The target is a DUF4440 domain-containing protein from Actinomycetes, possibly a single domain of it. Its site combines strands, loops and a helix, presenting aromatic side chains among acidic ones.

Target sequence: MDDTSEHAEFHDLLDRWAAAIVANDADAIASFAEPDWVIVGPEGGPSRLSDFLAVVRSGELTHSEMTFEILDVRRFGDIALVLAHGTNKGEWQGEPFSADEWVSEAFVRRADGWRCVQSALTPNYAAATPPTAR

The starting binder, a 64-residue minibinder with three helices: SEEEERRFLIRLWLALRELDYELAREGSEEARRLRRAAIEGKREVRDYMERRGYNTEPFRIQMQ

Structure prediction before any mutation:
């Protein structure tokens, strides 16, 4: 049986985490993750929370928009697996970028709420601009 | 300057990423060859930035 309250809970959680990222507030961002959080994308091996926070604190990486749409939530006791569609925009040292991604997040439940321990990102290739017809 | 070079390399890397992703949808042999060149180009830009001591961590975190 689907639990629509769990989808709403994680939608709210991801919205708040996205708001912290768009605020470019490293301490707020960190409050949503475990100290040993890792993120893996298509461009290389895993990065740690401290690596992400360093580029936010330095101003090298900023986000101006970030949105998540929950596709699925699976809960196994104190572990939750969240699948989402995510889009974002920002700047890397003043150079604008955007991303459209499939996002997989693993959360653990703590006394003060859910904390992310692992994120995986893959590109949504269907969102790339189609070639002009001809 | 180093700042101008770094920003240019970031811009180039981002352009190659977009080409890589667009070509991933294509089925032709030509598209696959061009995609491999784009992927190799991204690697070369990253390697050069690392040799210059520029931070490449954003490649892995929020840049797809």
């Amino acid at each position: 049986m689907d639990d629509t309250s769990e989808h709403a809970e994680f939608h709210d959680l991801l919205d708040r985490w996205a708001a912290a990222i768009v605020a470019n507030d490293a301490d707020a961002i960190a409050s949503f993750a475990e100290p040993d959080w890792v993120i893996v994308g298509p461009e290389g091996g895993p990065s740690r929370l401290s690596d992400f926070l360093a580029v936010v604190r330095s101003g090298e990486l900023t986000h101006s928009e970030m949105t998540f749409e929950i596709l699925d939530v699976r809960r196994f006791g104190d572990i939750a697996l969240v699948l989402a569609h995510g889009t974002n925009k920002g700047e890397w040292q003043g150079e604008p970028f955007s991303a459209d991604e499939w996002v997989s997040e693993a959360f653990v439940r703590r006394a003060d709420g859910w904390r992310c321990v692992q994120s995986a990102l893959t590109p949504n290739y269907a969102a790339a601009t189609p070639p002009t017809a001809r | 300057s180093e700042e101008e070079e770094r920003r240019f390399l970031i811009r180039l890397w981002l352009a190659l990423r977009e080409l890589d992703y667009e070509l991933a949808r294509e089925g032709s042999e030509e598209a696959r060859r061009l995609r491999r060149a784009a992927i190799e180009g991204k690697r070369e830009v990253r390697d050069y930035m690392e040799r210059r001591g520029y931070n490449t961590e954003p490649f892995r975190i929020q840049m797809q």

Binder helix 1 lies against target E43, W92, E95, F97 and Y125, while helix 3 and the C-terminal tail reach target S47, F52 and V55. All structures and outcomes here are computational predictions, untested by experiment. Each mutant is made from, and compared with, the best binder so far, called the template.

## Mutant 1

R7H/Q62A leaves computed binding about level, and the template stays. In helix 1, histidine replaces arginine's salt bridge to target E95 with a hydrogen bond. In the tail, A62 meets target F97, whereas glutamine lies against target L61 and H63.

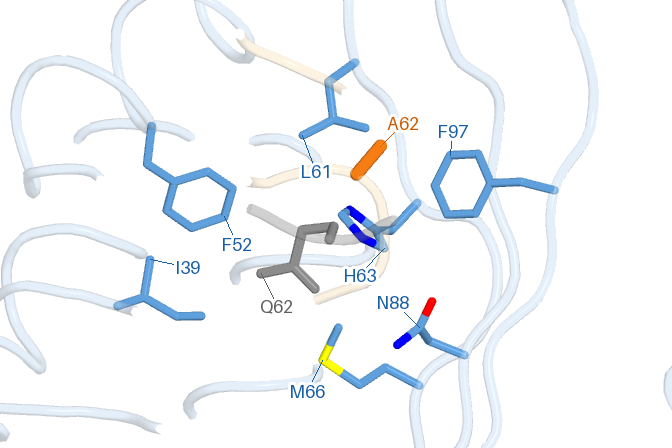
Q62A, with the old side chain gray, the new one orange and target residues, including L61, H63 and F97, blue. Throughout, dashed lines are the polar contacts of just the one model drawn; the discussion ignores those that don't recur across predictions.

## Mutant 2

I10V/R60Y/Q62R is expected to make little difference and is not kept. The smaller V10 in helix 1 retains target W92 and E95 but loses Q93. In helix 3, Y60 trades hydrogen bonds to the target G45 and P46 backbone for packing against E43 and G44. Binder R62 still reaches target L61 and H63.

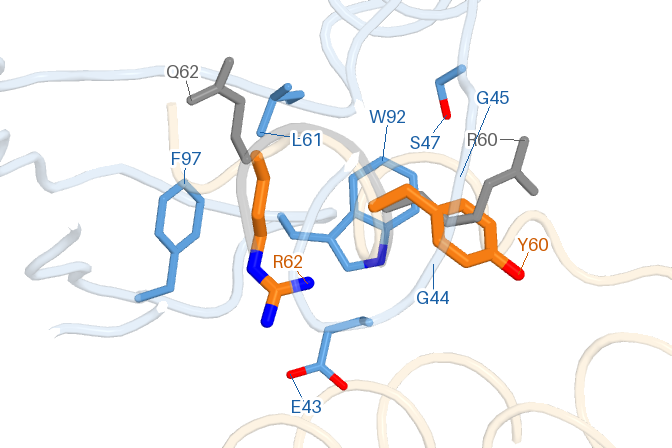
Q62R and R60Y near target E43, G44, L61 and F97.

## Mutant 3

With R46K/E57Q, computed binding is essentially unchanged, and the template stands. In helix 2, lysine loses arginine's hydrogen bond to the target E43 backbone. In helix 3, Q57 removes a negative charge beside target D51 but gives up a hydrogen bond to target S47, effects that may offset each other.

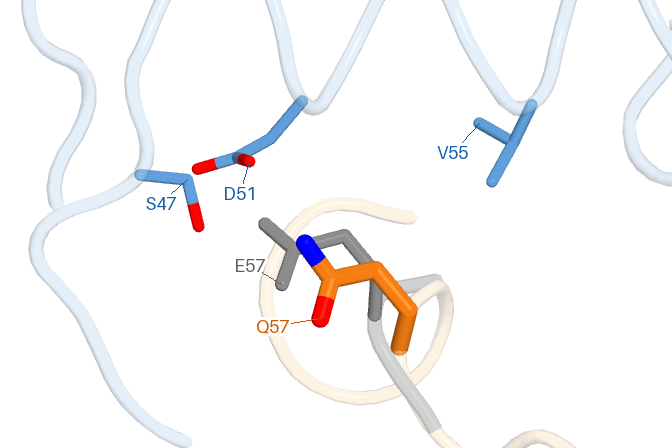
E57Q beside target S47, D51 and V55.

## Mutant 4

P58G/I61Y sends computed binding sharply up and becomes the template. In the tail, isoleucine contacts target S47 and F52; tyrosine also reaches I39, V55 and L61 and hydrogen-bonds to S47. Its ring plausibly fills this largely hydrophobic patch better. In helix 3, G58 surrenders most of proline's packing against target V55 and W92 but may let the chain adjust. The two contributions cannot be separated.

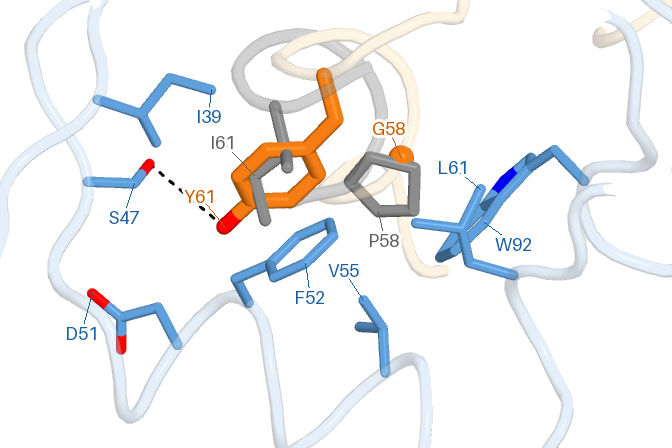
I61Y and P58G with target I39, S47, F52, V55 and W92.

## Mutant 5

Y61F/Q62N/M63G is expected to hurt greatly and is dropped. Lacking the hydroxyl, F61 cannot hydrogen-bond to target S47 and retains only I39 and F52. Binder position 62 still meets target F97, and position 63 has no stable partner either way. The binder shifts, and its Y21 loses a hydrogen bond to target E43. The missing hydroxyl is a plausible but unisolated cause.

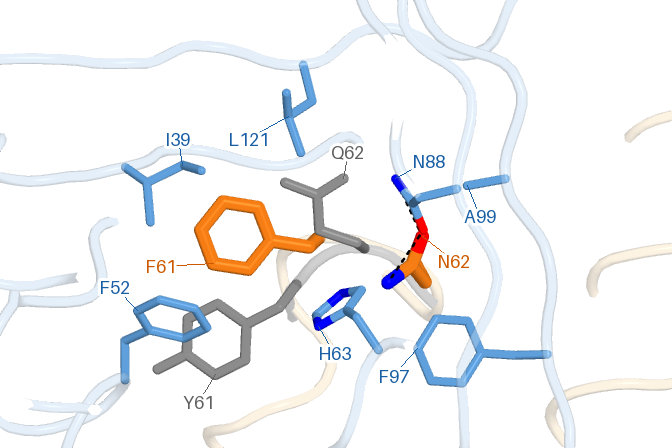
Y61F and Q62N near target I39, F52 and F97.

## Mutant 6

A15N/E22G takes computed binding steeply down and is discarded. In the template, these helix 1 residues are peripheral: A15 grazes target P131, and E22 rests against target P130. The mutant cannot be placed reliably, so contacts do not explain the loss. Asparagine and glycine both favor helices less and may destabilize this one.

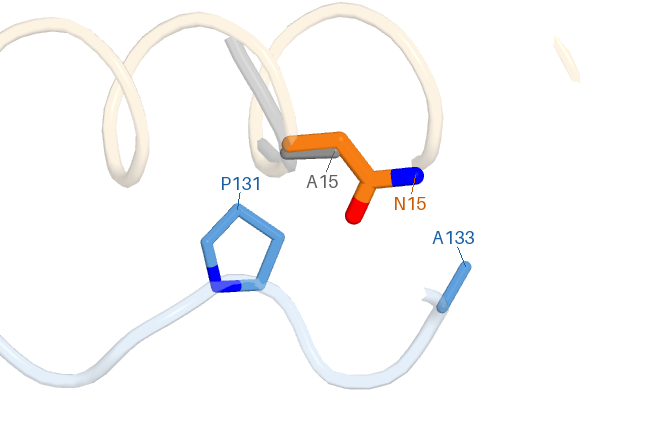
A15N overlaid on the template's pose, near target P131 and A133.

## Mutant 7

R11L/E18L/M63F is expected to hurt severely, so the template stays. The helix 1 leucines cannot reproduce R11's salt bridge to target E95 or E18's hydrogen bond to the target T129 backbone. Phenylalanine adds bulk where M63 has no persistent contact. With the mutant's placement uncertain, any of these edits could be responsible.

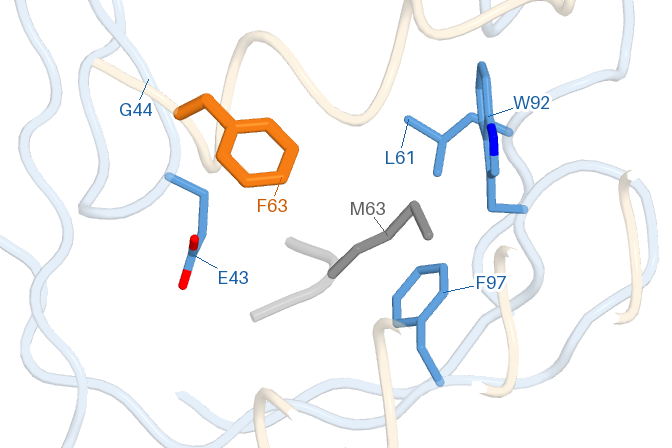
M63F overlaid on the template's pose, near target E43, W92 and F97.

## Mutant 8

With M63G/Q64I, computed binding goes up, and both edits are carried forward. The terminal residue exchanges a hydrogen bond to target E101 for hydrophobic packing against target I39 and F52. Binder G63 makes only glancing contacts, but its flexibility may help isoleucine reach that nonpolar surface.

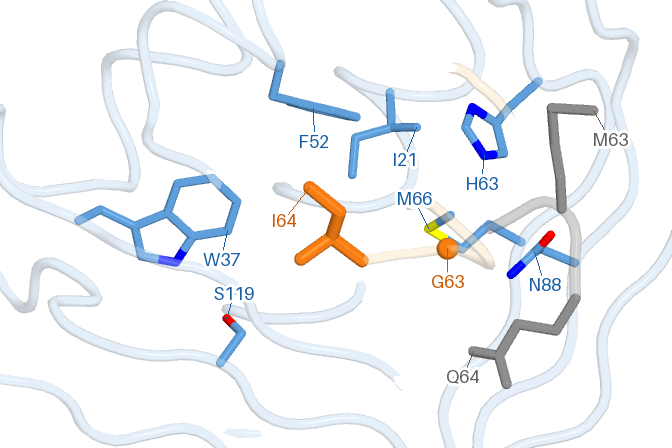
Q64I and M63G near target I21, F52 and M66, with the earlier binder overlaid on the mutant's pose.

## Mutant 9

R11L/R46M drives computed binding far down and is rejected. L11 still touches target E95 but cannot form the salt bridge, and M46 loses the hydrogen bond to the target E43 backbone. Mutant 3 loses that same hydrogen bond without apparent cost, which points to the charge at binder position 11 as the likelier cause.

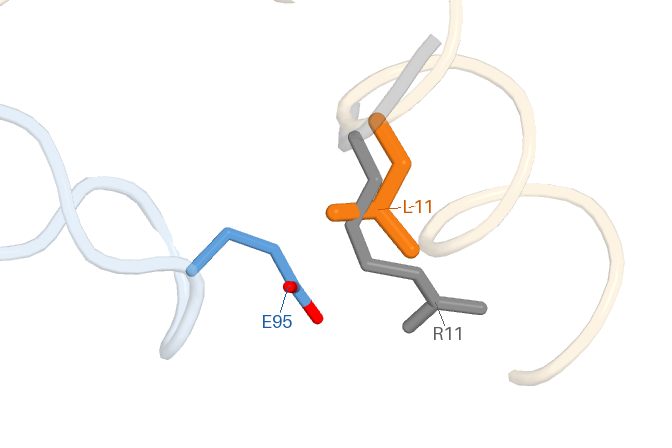
R11L beside target E95.

## Mutant 10

F59Y/I64L is expected to hurt and is not retained. In helix 3, phenylalanine sits against target W92, whereas the more polar tyrosine only brushes it; the backbone of binder N55 also loses its hydrogen bond there. L64 contacts a broad hydrophobic cluster, including target W17, I21, F52 and F68, so the loosening around target W92 may be what costs.

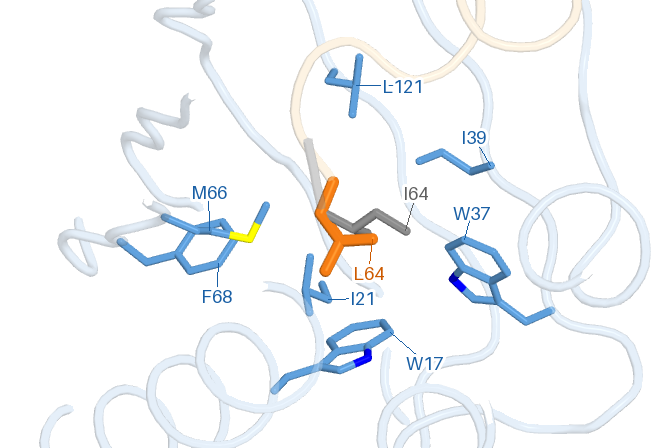
I64L among target W17, I21, W37, M66 and F68.

## Mutant 11

Computed binding goes down with R7H/R35F, and the template is unchanged. H7 again swaps the salt bridge to target E95 for a hydrogen bond. In helix 2, F35 presses against target Y125, which arginine scarcely reaches, while binder Y21 loses its hydrogen bond to target E43. Since mutant 1 tolerates R7H, a disturbance from F35 is plausible, though the templates differ.

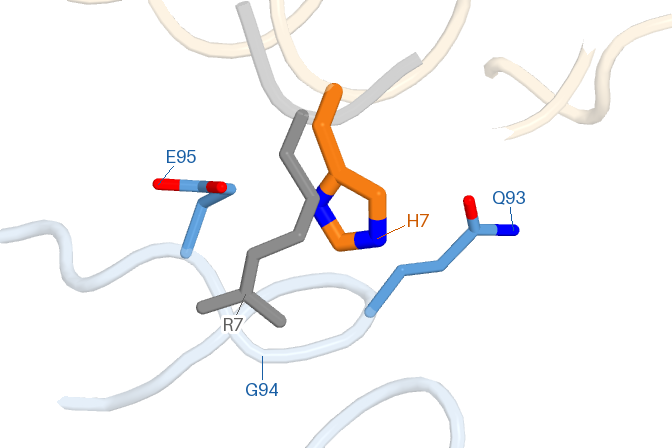
R7H beside target Q93, G94 and E95.

## Mutant 12

L14Y/R46K/E57H is expected to help and becomes the template. In helix 1, Y14 keeps leucine's contact with target F97 and adds W92, setting a ring against two aromatics. H57 makes only light contacts but removes the like charge near target D51, while K46 again lacks a stable partner. The tail backbone gains hydrogen bonds to target H63 and E101. Similar edits at 46 and 57 are neutral in mutant 3, hinting at a role for Y14 without isolating it.

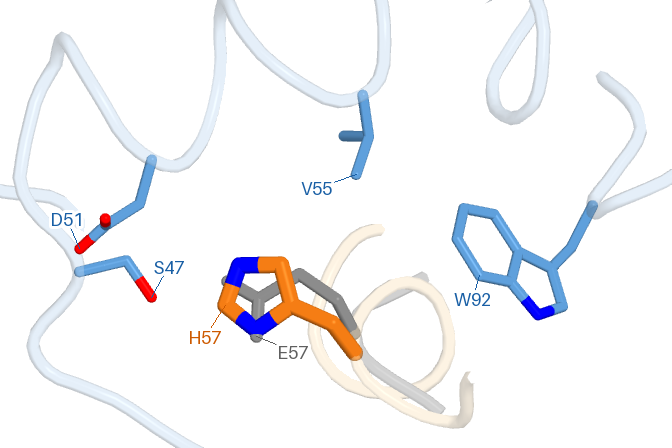
E57H near target S47, D51, V55 and W92.

## Mutant 13

I10F/R17L/A24K, all in helix 1, brings computed binding sharply down and is dropped. L17 still meets target E43 but loses arginine's hydrogen bond to the target S98 backbone. F10 loses target Q93, and K24, like alanine, contacts target Y125. Binder Y21 also loses its hydrogen bond to target E43, so the larger side chains may be unsettling the helix's fit.

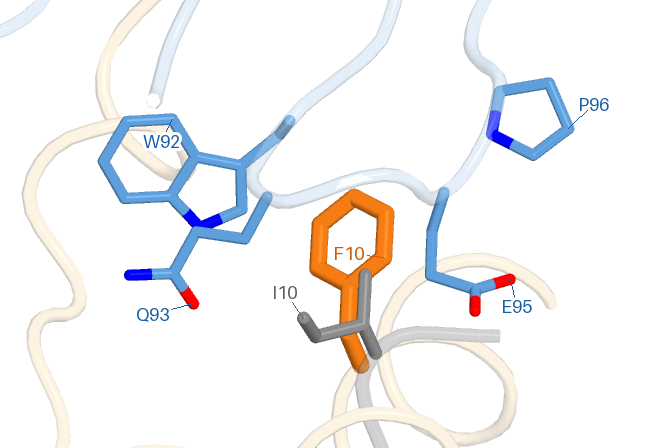
I10F beside target W92, Q93 and E95.

## Mutant 14

R17M/A24K is expected to hurt greatly and is set aside. Methionine cannot donate the hydrogen bond to the target S98 backbone and hardly reaches target E43, while K24 remains against target Y125. This mutant and the previous one both remove R17 and add K24, so either the lost bond or crowding at position 24 could explain them.

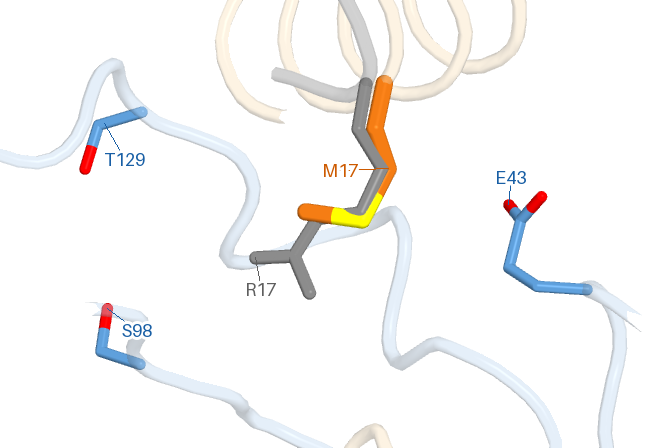
R17M near target E43, S98 and T129.

## Mutant 15

With Y21N/G63M, computed binding goes far down, and the template holds. In helix 1, the short asparagine keeps target Y125 but loses tyrosine's packing against target P123 and its hydrogen bond to E43. M63 gains packing against target P42, L121 and P123, among others, which apparently fails to compensate or itself disturbs the fit.

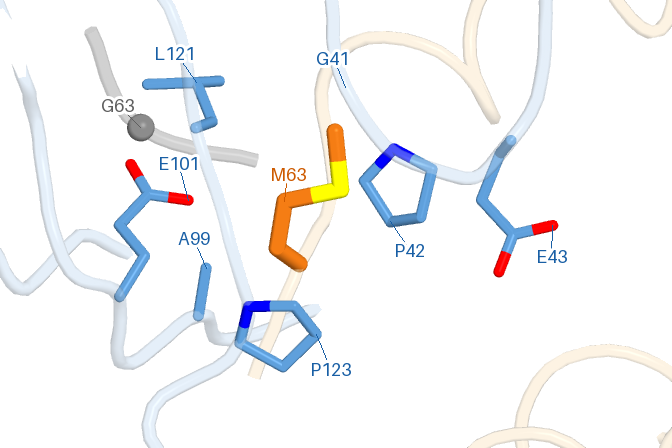
G63M near target P42, E101, L121 and P123, with the template overlaid on the mutant's pose.

## Mutant 16

Y21H/I64Q is expected to hurt severely and is not kept. Histidine preserves ring packing against target P123 and Y125 but loses the hydrogen bond to E43. The template's I64 nestles among target W17, I21, I39, F52, M66 and F68; polar glutamine leaves this pocket for target L121. Both losses probably contribute.

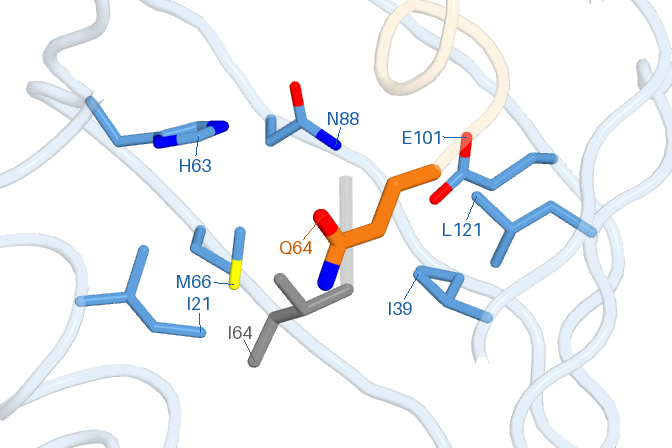
I64Q near target I21, I39, M66 and L121, with the template overlaid on the mutant's pose.

## Final design

The best design is mutant 12, carrying L14Y/R46K/E57H/P58G/I61Y/M63G/Q64I. Its computed binding is far above that of the starting binder, and its interface is confidently predicted.

Final sequence: SEEEERRFLIRLWYALRELDYELAREGSEEARRLRRAAIEGKREVKDYMERRGYNTHGFRYQGI

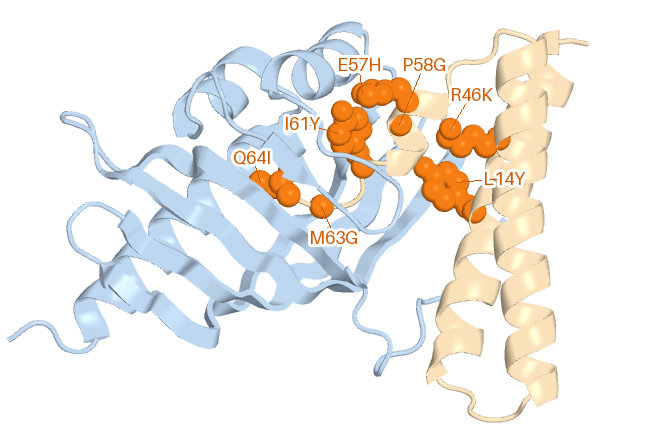
The final complex, with the target pale blue, the binder pale orange and side chains that differ from the start as orange spheres.

Because edits come in groups, the preferences at single positions are inferred. Along helix 1, the predictions favor arginines facing target E95, especially at position 11, and R17 reaching the target S98 backbone. They also favor an aromatic at 14 against target W92 and F97, tyrosine at 21 linking target E43 with P123 and Y125, and probably a small residue at 24.

Toward the C-terminus, they favor F59 against target W92, Y61 joining hydrophobic packing to a hydrogen bond with target S47, and a flexible G63 before an aliphatic residue, best seen with I64, in the target's hydrophobic pocket. Positions 46, 57 and 62 appear more tolerant. The predictions disfavor helix-weakening residues in helix 1, nonpolar replacements for R11 or R17, removal of the hydroxyls at 21 or 61, bulk at 63 and a polar side chain at 64.